# Recognition of a possible rhodanese-related sulfurtransferase by an antibody Fv

A proline, set beside a leucine in a surface loop, marked the antibody's site on this target, a possible rhodanese-related sulfurtransferase from Pseudomonadota. All structures and binding effects described here were a prediction model's plausible estimates, and none was measured.

Target sequence: MKKFDELMNVSSEIKNISVDEAKEKLNDPNVQFIDVRDKNSFESETIGNAVNLERGLLEFYLADGSPLENEMFKKNPDKEYIVFCGLGGQSTLATKTMQDMGIKNVKNMTGGMTAWKDKK

Starting Fv: VH: QVQLVQSGAEVKKPGSSVKVSCKASGGKFSYDGFSWVRQAPGQGLEYLGWIVLHQANIKYNEKFKGRVTITADKSTSTAYMELSSLRSEDTAVYYCARSKGGGSVFDPMAYWGQGTMVTVSS VL: DVVMTQSPLSLPVTLGQPASISCRSSQSFPKFLGHISLYWFQQRPGQSPRRLIYKASDRSSGVPDRFSGSGSGTDFTLKISRVEAEDVGVYYCMQSLYSPETFGQGTKLEIK

Predicted starting complex, target first:
């Protein structure tokens, strides 16, 4: 079975963005935040105008011809997509999946919602 | 209790547009899928498209692409379907239908509105 | 578009007897996420459609157990074990695996 540190080495194969940098883009019309948490987490609190695409169904939202296909990615091929979850772990894997599925400009927000809410 | 109440009957001239509303109560509006289906007099059912608001996911039957616009307003819990460039063959009863439970693609059209008659005549 | 072909189109039935409606698709329906995206609807005279069956075989809430759905691949069946007067209406199958969603042409059930 693959070791956990081997799994998370995927972080070096993706683009990452800090919470501070992501906050600067909150109102940028060329940026779309993607919340990959479950619906209850999204409903409780999310970032700005984020769209909720749960991690467990992500490939089906992206795949051409899927019954769940979301056409936003085809309609907006030049947008920057910022992917987040609670702590940044699942969104690291989600970002890799989106990149492998053909999304050109996708970044993982490190630290997730926890870091987003931190006032340090 | 889930309920869907649609706007009243409309008579339209060819070339105009119609916008049918579907007011929803109960459930989680943003999480449910809202489908639009029409039925011409004496005919079967024809699918137009659907929306799931929290996913920003909207799908259309390609037969109507360019003439149908499906939207939703969370603040009023109302889904809308607008059909433009109306023709006499668009005369039909237009139904909205709602999924059961948050956004399930396999539980579609569990609840139906009462229908809205749209008549297109010169 | 996937064509859904129902038979018969007209189904006169004696009260209390069984009825069976066939729905055949132009394409095979593999499972998607463990489910068959095939549905049955009932439309009583003058009323909105009502969903009877989803996932090919699951009854919707409030649907009597005399209604059952079955089938896989291209061939699907709705059965009514004992037809009652309230079952008069038009029955439609629908698929949602392939875009666009498509309905069968309908089967009119009547009491003879």
């Amino acid at each position: 079975m693959k070791k956990f540190d081997e799994l998370m080495n995927v972080s070096s194969e993706i683009k990452n963005i800090s919470v501070d940098e992501a906050k600067e883009k909150l109102n940028d019309p060329n940026v779309q935040f993607i919340d990959v948490r479950d619906k209850n987490s999204f409903e409780s609190e999310t970032i700005g105008n984020a769209v909720n695409l749960e991690r467990g169904l992500l490939e089906f939202y992206l795949a051409d011809g899927s019954p769940l296909e979301n056409e936003m990615f085809k309609k907006n091929p030049d947008k920057e997509y910022i992917v987040f979850c609670g702590l940044g772990g699942q969104s690291t894997l989600a970002t890799k999946t989106m990149q492998d599925m053909g999304i050109k400009n996708v970044k993982n927000m490190t630290g997730g919602m926890t870091a987003w809410k931190d006032k340090k | 209790q889930v309920q869907l109440v649609q706007s009243g009957a409309e008579v339209k001239k060819p070339g105009s547009s119609v916008k049918v509303s579907c007011k929803a109560s109960g459930g989680k509006f943003s999480y449910d899928g809202f489908s639009w289906v029409r039925q011409a007099p004496g005919q079967g059912l024809e699918y137009l498209g659907w929306i799931v608001l929290h996913q920003a996911n909207i799908k259309y039957n390609e037969k109507f692409k360019g003439r149908v616009t499906i939207t939703a307003d969370k603040s009023t819990s109302t889904a809308y379907m607008e059909l433009s460039s109306l023709r006499s063959e668009d005369t039909a009863v237009y139904y909205c239908a709602r999924s059961k439970g948050g956004g399930s693609v396999f539980d579609p059209m569990a609840y139906w509105g009462q229908g809205t008659m749209v008549t297109v005549s010169s | 578009d996937v064509v859904m072909t129902q038979s018969p189109l007209s189904l006169p039935v004696t009260l209390g007897q069984p009825a069976s409606i066939s729905c055949r698709s132009s394409q095979s329906f593999p499972k998607f996420l463990g489910h068959i995206s095939l549905y049955w609807f009932q439309q009583r005279p003058g009323q909105s459609p009502r969903r009877l069956i989803y996932k090919a075989s699951d009854r919707s809430s409030g649907v009597p157990d005399r209604f059952s759905g079955s089938g896989s691949g291209t061939d699907f069946t709705l059965k009514i074990s004992r037809v009652e007067a309230e079952d008069v209406g038009v029955y439609y199958c629908m698929q949602s695996l392939y875009s666009p969603e498509t309905f069968g042409q309908g089967t009119k059930l009547e009491i003879k």

Residues were numbered sequentially along each chain, and those of the binder are labelled heavy or light. At the start, light F32 lay against target F60, P67 and L68. Heavy CDR2 bridged the target's V51–L53 strand and S66–N70 loop, while heavy CDR1 met the helix bearing target K39 and E43. Each variant was made from, and compared with, the best design so far, called the template.

1. Heavy G103->S added a side chain at a CDR3 position that had no persistent target contact. Predicted affinity rose, and the variant became the template. The serine only grazed target L68, but heavy F106 now met that leucine too. Heavy K59 reached target E71 and moved a hydrogen bond from the backbone of target P67 to that of E69. The benefit may have been indirect, through loop shape.

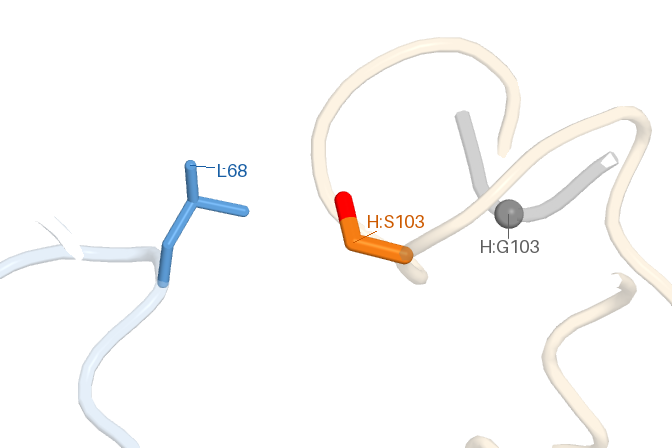
Heavy G103->S near target L68, with the old residue overlaid in gray, the new one in orange and the target in blue. These views use one predicted model apiece and draw its polar contacts as dashes; the text counts only contacts that most of the models share.

2. Heavy Y31->N replaced a CDR1 tyrosine that rested against target K39 and E43 and hydrogen-bonded to the K39 backbone. Predicted binding was unchanged, and the template stood. Asparagine still touched K39 and hydrogen-bonded to E43, while heavy H54 gained contact with target F42, perhaps offsetting the lost ring.

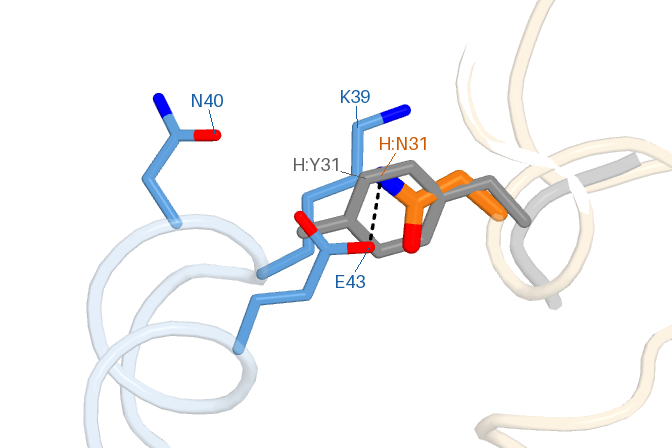
Heavy Y31->N with target K39, N40 and E43.

3. Heavy N57->P altered a CDR2 residue that hydrogen-bonded to the backbone of target L68 and leaned on N70. Predicted affinity fell sharply, and the mutation was dropped. No reliable binding geometry emerged, so contacts could not explain the loss. Proline lacks a hydrogen-bond donor and may also have distorted CDR2.

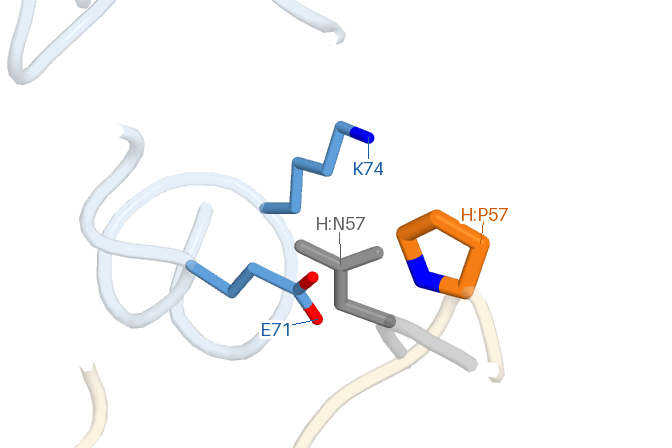
Heavy N57->P, old binder overlaid on the new pose, with target E71 and K74.

4. Heavy I58->L rearranged a CDR2 side chain that only brushed target E71. Predicted binding stayed level, so isoleucine remained. Leucine made no lasting contact, and heavy K59 traded its contact with E71 for a hydrogen bond to the backbone of target P67. The position appeared peripheral.

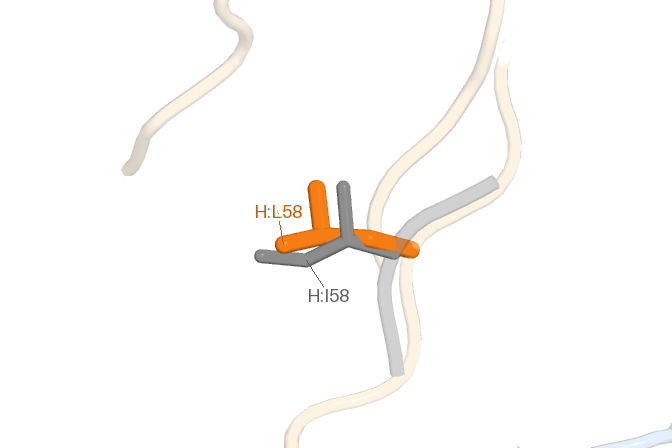
Heavy I58->L, with no target residue near enough to draw.

5. Light S37->L enlarged a CDR1 residue that had no regular contact with the target. Predicted binding was improved, and the mutation was carried forward. Leucine reached target P67, and covering that nonpolar ring probably outweighed the loss of the hydrogen bond from heavy K59 to the backbone of target E69.

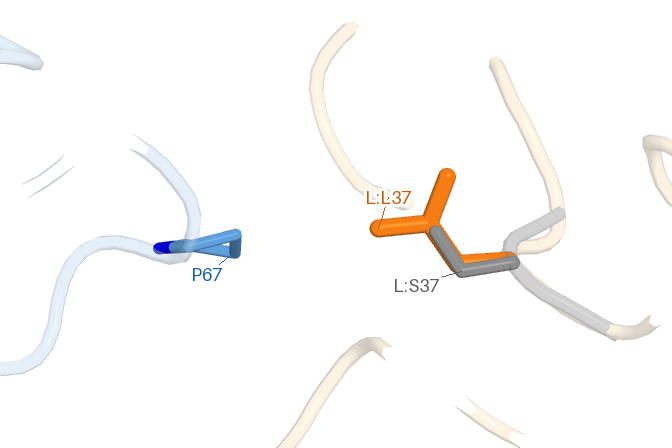
Light S37->L with target P67.

6. Heavy A56->L extended a CDR2 side chain that sat against target V51. Predicted affinity held steady, and the template kept alanine. Leucine met the same valine and found no further partner, suggesting that a methyl group sufficed there.

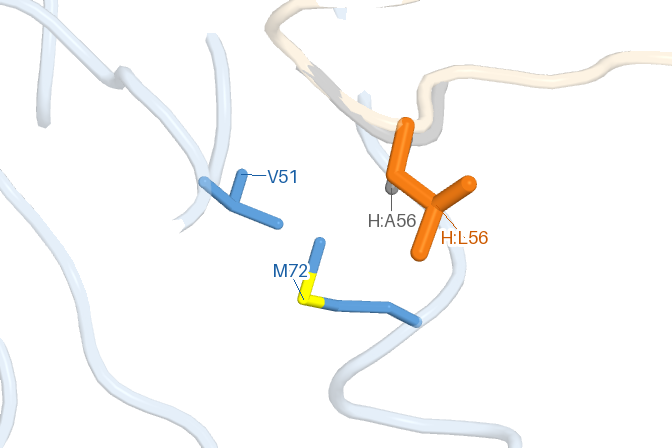
Heavy A56->L with target V51 and M72.

7. Heavy H54->I changed a CDR2 histidine that lay against target N52 and shared a backbone-to-backbone hydrogen bond with it. Predicted binding was reduced, and histidine stayed. Isoleucine preserved both interactions and added target F42, so the contacts did not explain the decline. A polar ring may have better suited the neighbouring asparagine.

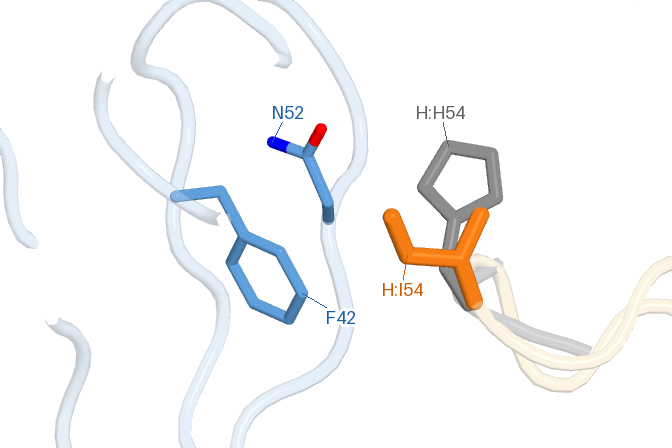
Heavy H54->I with target F42 and N52.

8. Heavy H54->F put a different ring in place of the same histidine beside target N52. Predicted affinity fell, and the variant was set aside. Phenylalanine kept the backbone bond but settled against target F42 instead of N52. Aromaticity alone apparently could not substitute for histidine's polarity or size.

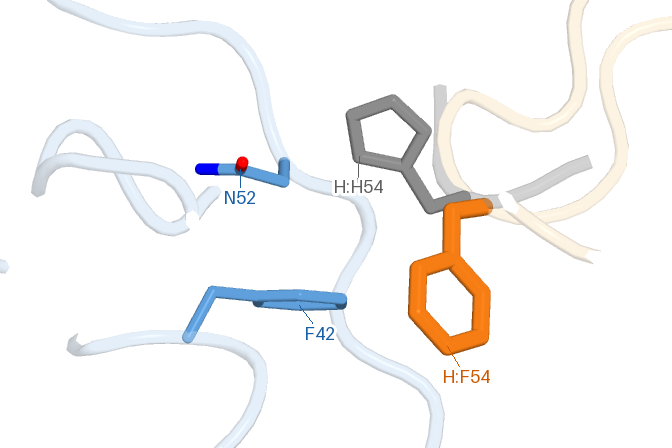
Heavy H54->F with target F42 and N52.

9. Heavy V105->L lengthened a CDR3 residue nestled against target P67 and L68. The result was reduced predicted binding, and valine was retained. Leucine touched the same residues, leaving the cause unclear, though the compact, beta-branched valine may have fitted more closely.

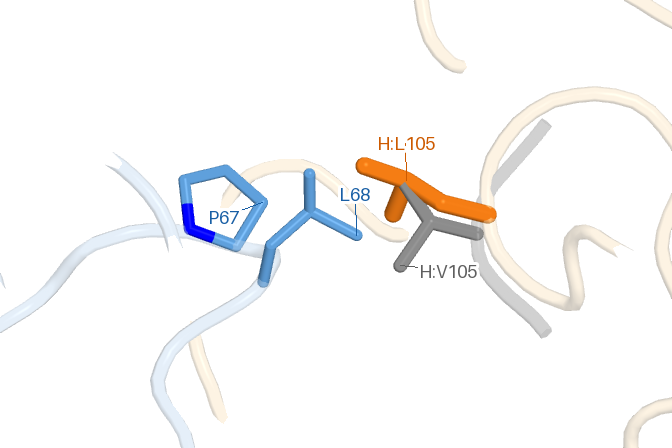
Heavy V105->L with target P67 and L68.

10. Light L97->I moved the branch point of a CDR3 side chain at the fringe of target P67. Predicted binding was essentially unchanged, as was the template. Isoleucine also just skimmed the proline, probably too lightly for its shape to matter.

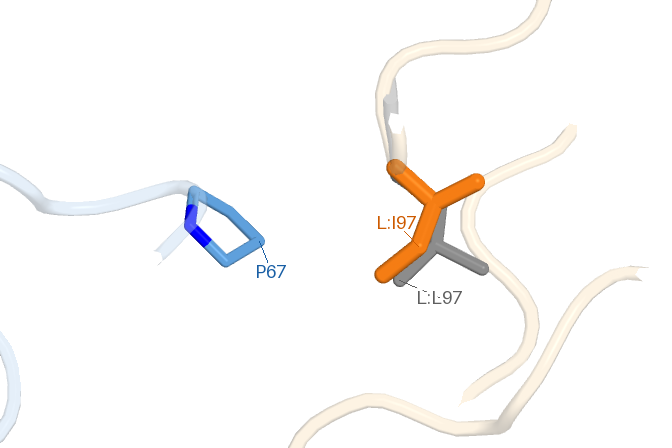
Light L97->I with target P67.

11. Heavy Q55->H replaced a CDR2 glutamine that contacted target L53 and Y61, hydrogen-bonded to Y61, and bonded through its backbone to target N70. Predicted affinity fell steeply, and glutamine stayed. Histidine kept those bonds but lost L53. Heavy H54 exchanged its backbone pairing with target N52 for another hydrogen bond to it, and heavy N57 lost its bond to target L68, although heavy K59 regained one to target E69. The rigid ring seemed to have unsettled CDR2.

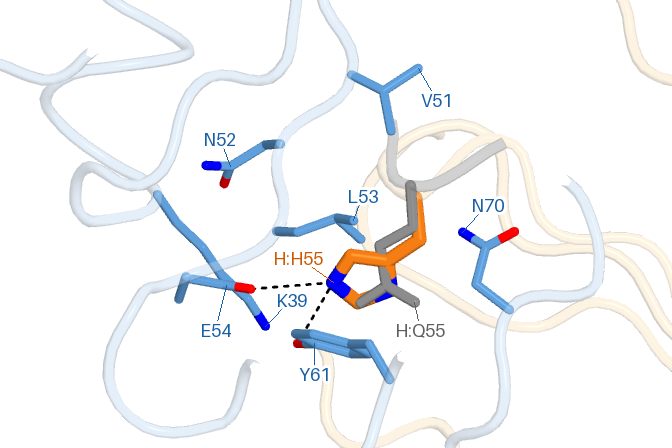
Heavy Q55->H among target residues including N52, L53, Y61 and N70.

12. Light F32->L removed the CDR1 ring that spanned target F60, P67 and L68. Predicted binding was greatly reduced, and the template stood. Leucine reached only P67, and light L37 lost contact with that proline. The smaller side chain was probably unable to cover this hydrophobic patch.

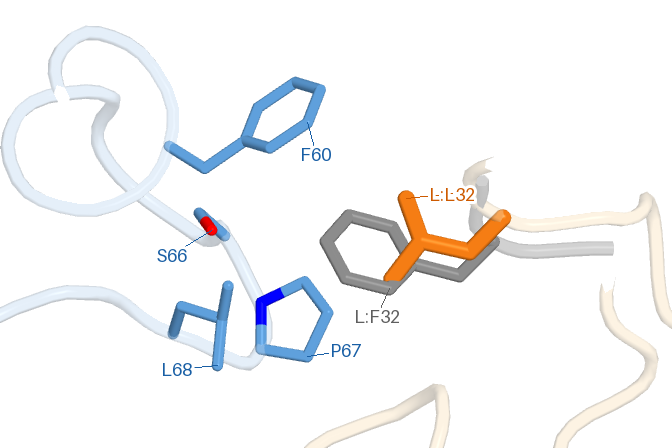
Light F32->L with target F60, S66, P67 and L68.

13. Heavy Y31->L exchanged the tyrosine that lay along target K39 and E43 and bonded to the K39 backbone. Predicted affinity rose, giving a new template. Leucine gave up that bond but touched both residues, and hydrogen bonds appeared from heavy S30 to target E43, heavy H54 to target N52, and the heavy G101 backbone to target K39. Since asparagine had brought no gain, smaller size and nonpolar character together may have let the loops seat more closely.

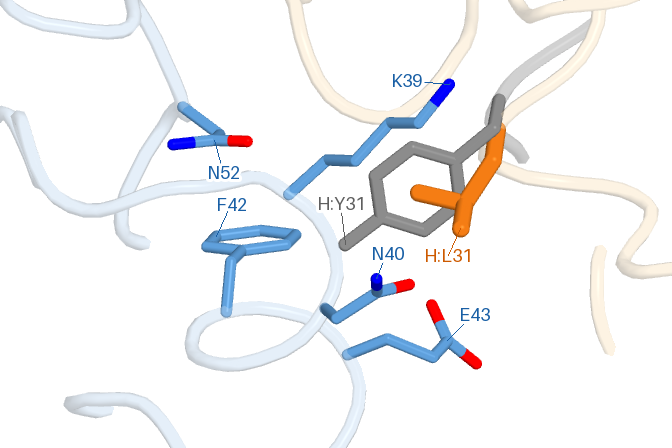
Heavy Y31->L with target K39, N40, F42, E43 and N52.

14. Light F32->W enlarged the ring lying across target F60, P67 and L68. Predicted affinity fell, so phenylalanine remained. Tryptophan met the same partners, but light L37 parted from P67, suggesting that the indole crowded the patch.

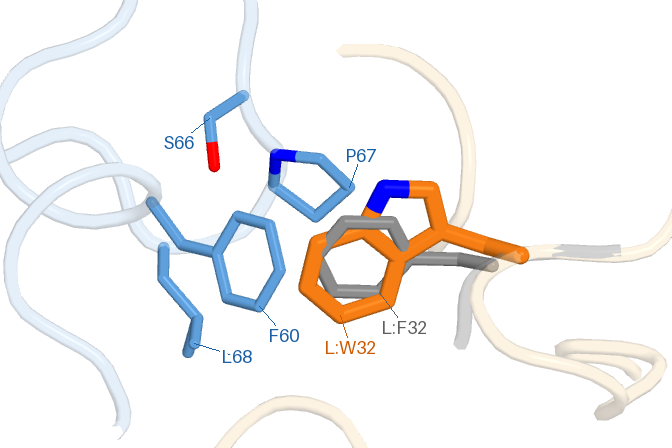
Light F32->W with target F60, S66, P67 and L68.

15. Heavy N57->Q added a methylene to the residue that bonded to the backbone of target L68 and touched N70. Predicted binding was reduced, and the mutation was not kept. Glutamine retained both interactions and even bonded to the backbone of target E69. The contacts thus gave no explanation, though a longer side chain may have cost more to immobilize.

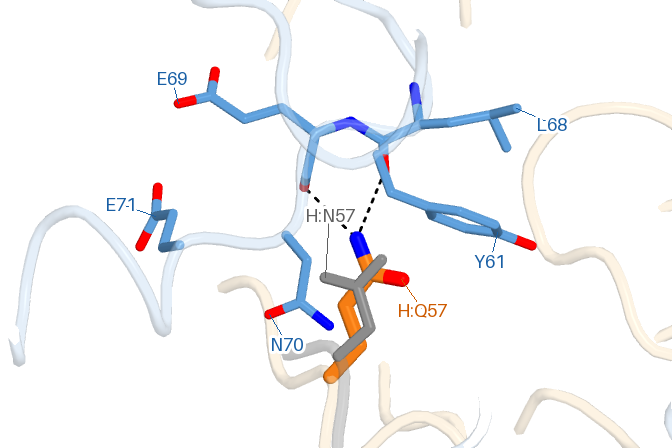
Heavy N57->Q with target Y61 and L68 through E71.

16. Light L97->F introduced a ring where leucine scarcely reached target P67. Predicted affinity hardly moved, and the template kept leucine. Phenylalanine made fuller contact with the proline, which was perhaps already adequately covered by other binder residues.

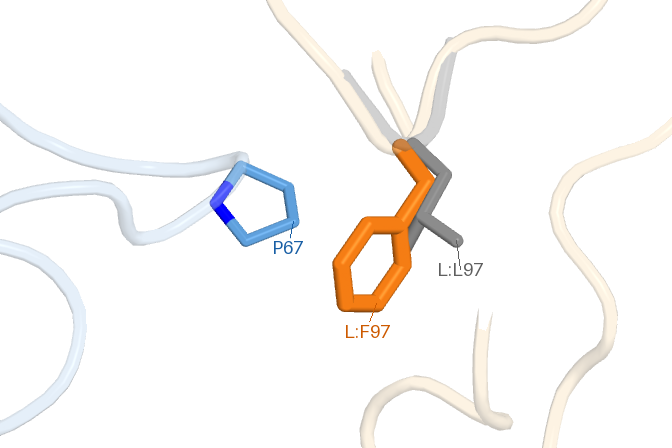
Light L97->F with target P67.

17. Heavy S30->D replaced a CDR1 serine that hydrogen-bonded to target E43. Predicted binding was about the same, and serine stayed. Aspartate lost the bond and placed a negative charge near the glutamate. The contacts did not explain this tolerance, although solvent exposure might have softened the repulsion.

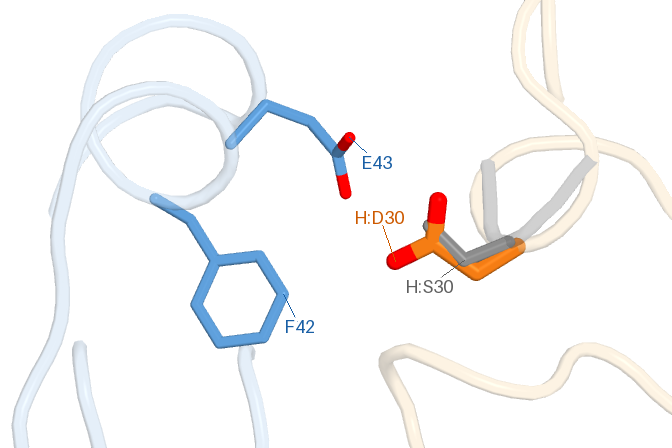
Heavy S30->D with target F42 and E43.

The best design was variant 13, carrying heavy Y31->L / heavy G103->S / light S37->L. Its predicted binding was greatly improved over the start, and its interface was modelled with confidence.

Final Fv: VH: QVQLVQSGAEVKKPGSSVKVSCKASGGKFSLDGFSWVRQAPGQGLEYLGWIVLHQANIKYNEKFKGRVTITADKSTSTAYMELSSLRSEDTAVYYCARSKGGSSVFDPMAYWGQGTMVTVSS VL: DVVMTQSPLSLPVTLGQPASISCRSSQSFPKFLGHILLYWFQQRPGQSPRRLIYKASDRSSGVPDRFSGSGSGTDFTLKISRVEAEDVGVYYCMQSLYSPETFGQGTKLEIK

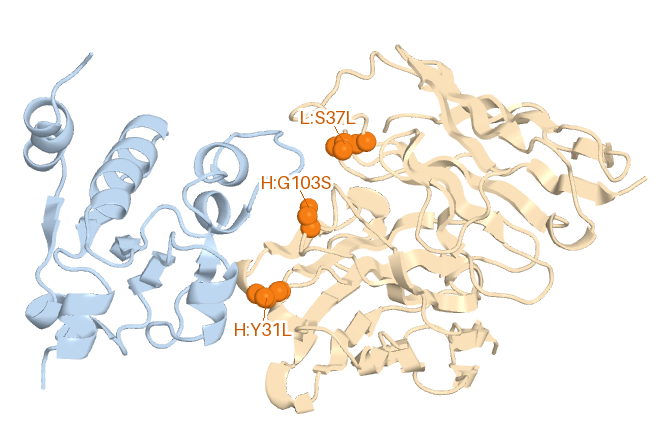
The whole final complex, with the target pale blue, the binder pale orange and side chains that differ from the start as orange spheres.

The predictions favored a closely fitted nonpolar cover over target F60, P67 and L68: phenylalanine at light 32, leucine at light 37 and valine at heavy 105. Along the target's strand and adjoining loop they favored specific polar residues, namely heavy H54 at target N52, heavy Q55 at target L53 and Y61, and heavy N57 at the target L68 backbone. Leucine at heavy 31 best suited the helix at target K39 and E43, and serine was preferred to glycine at heavy 103. Heavy 30, 56 and 58 and light 97 tolerated the mutations tried without predicted gain.

The mutations most to avoid were proline at heavy 57, histidine at heavy 55 and leucine at light 32. The predictions also disfavored hydrophobic replacements for heavy H54 and larger side chains at heavy 57, heavy 105 and light 32, even where these preserved their own contacts with the target.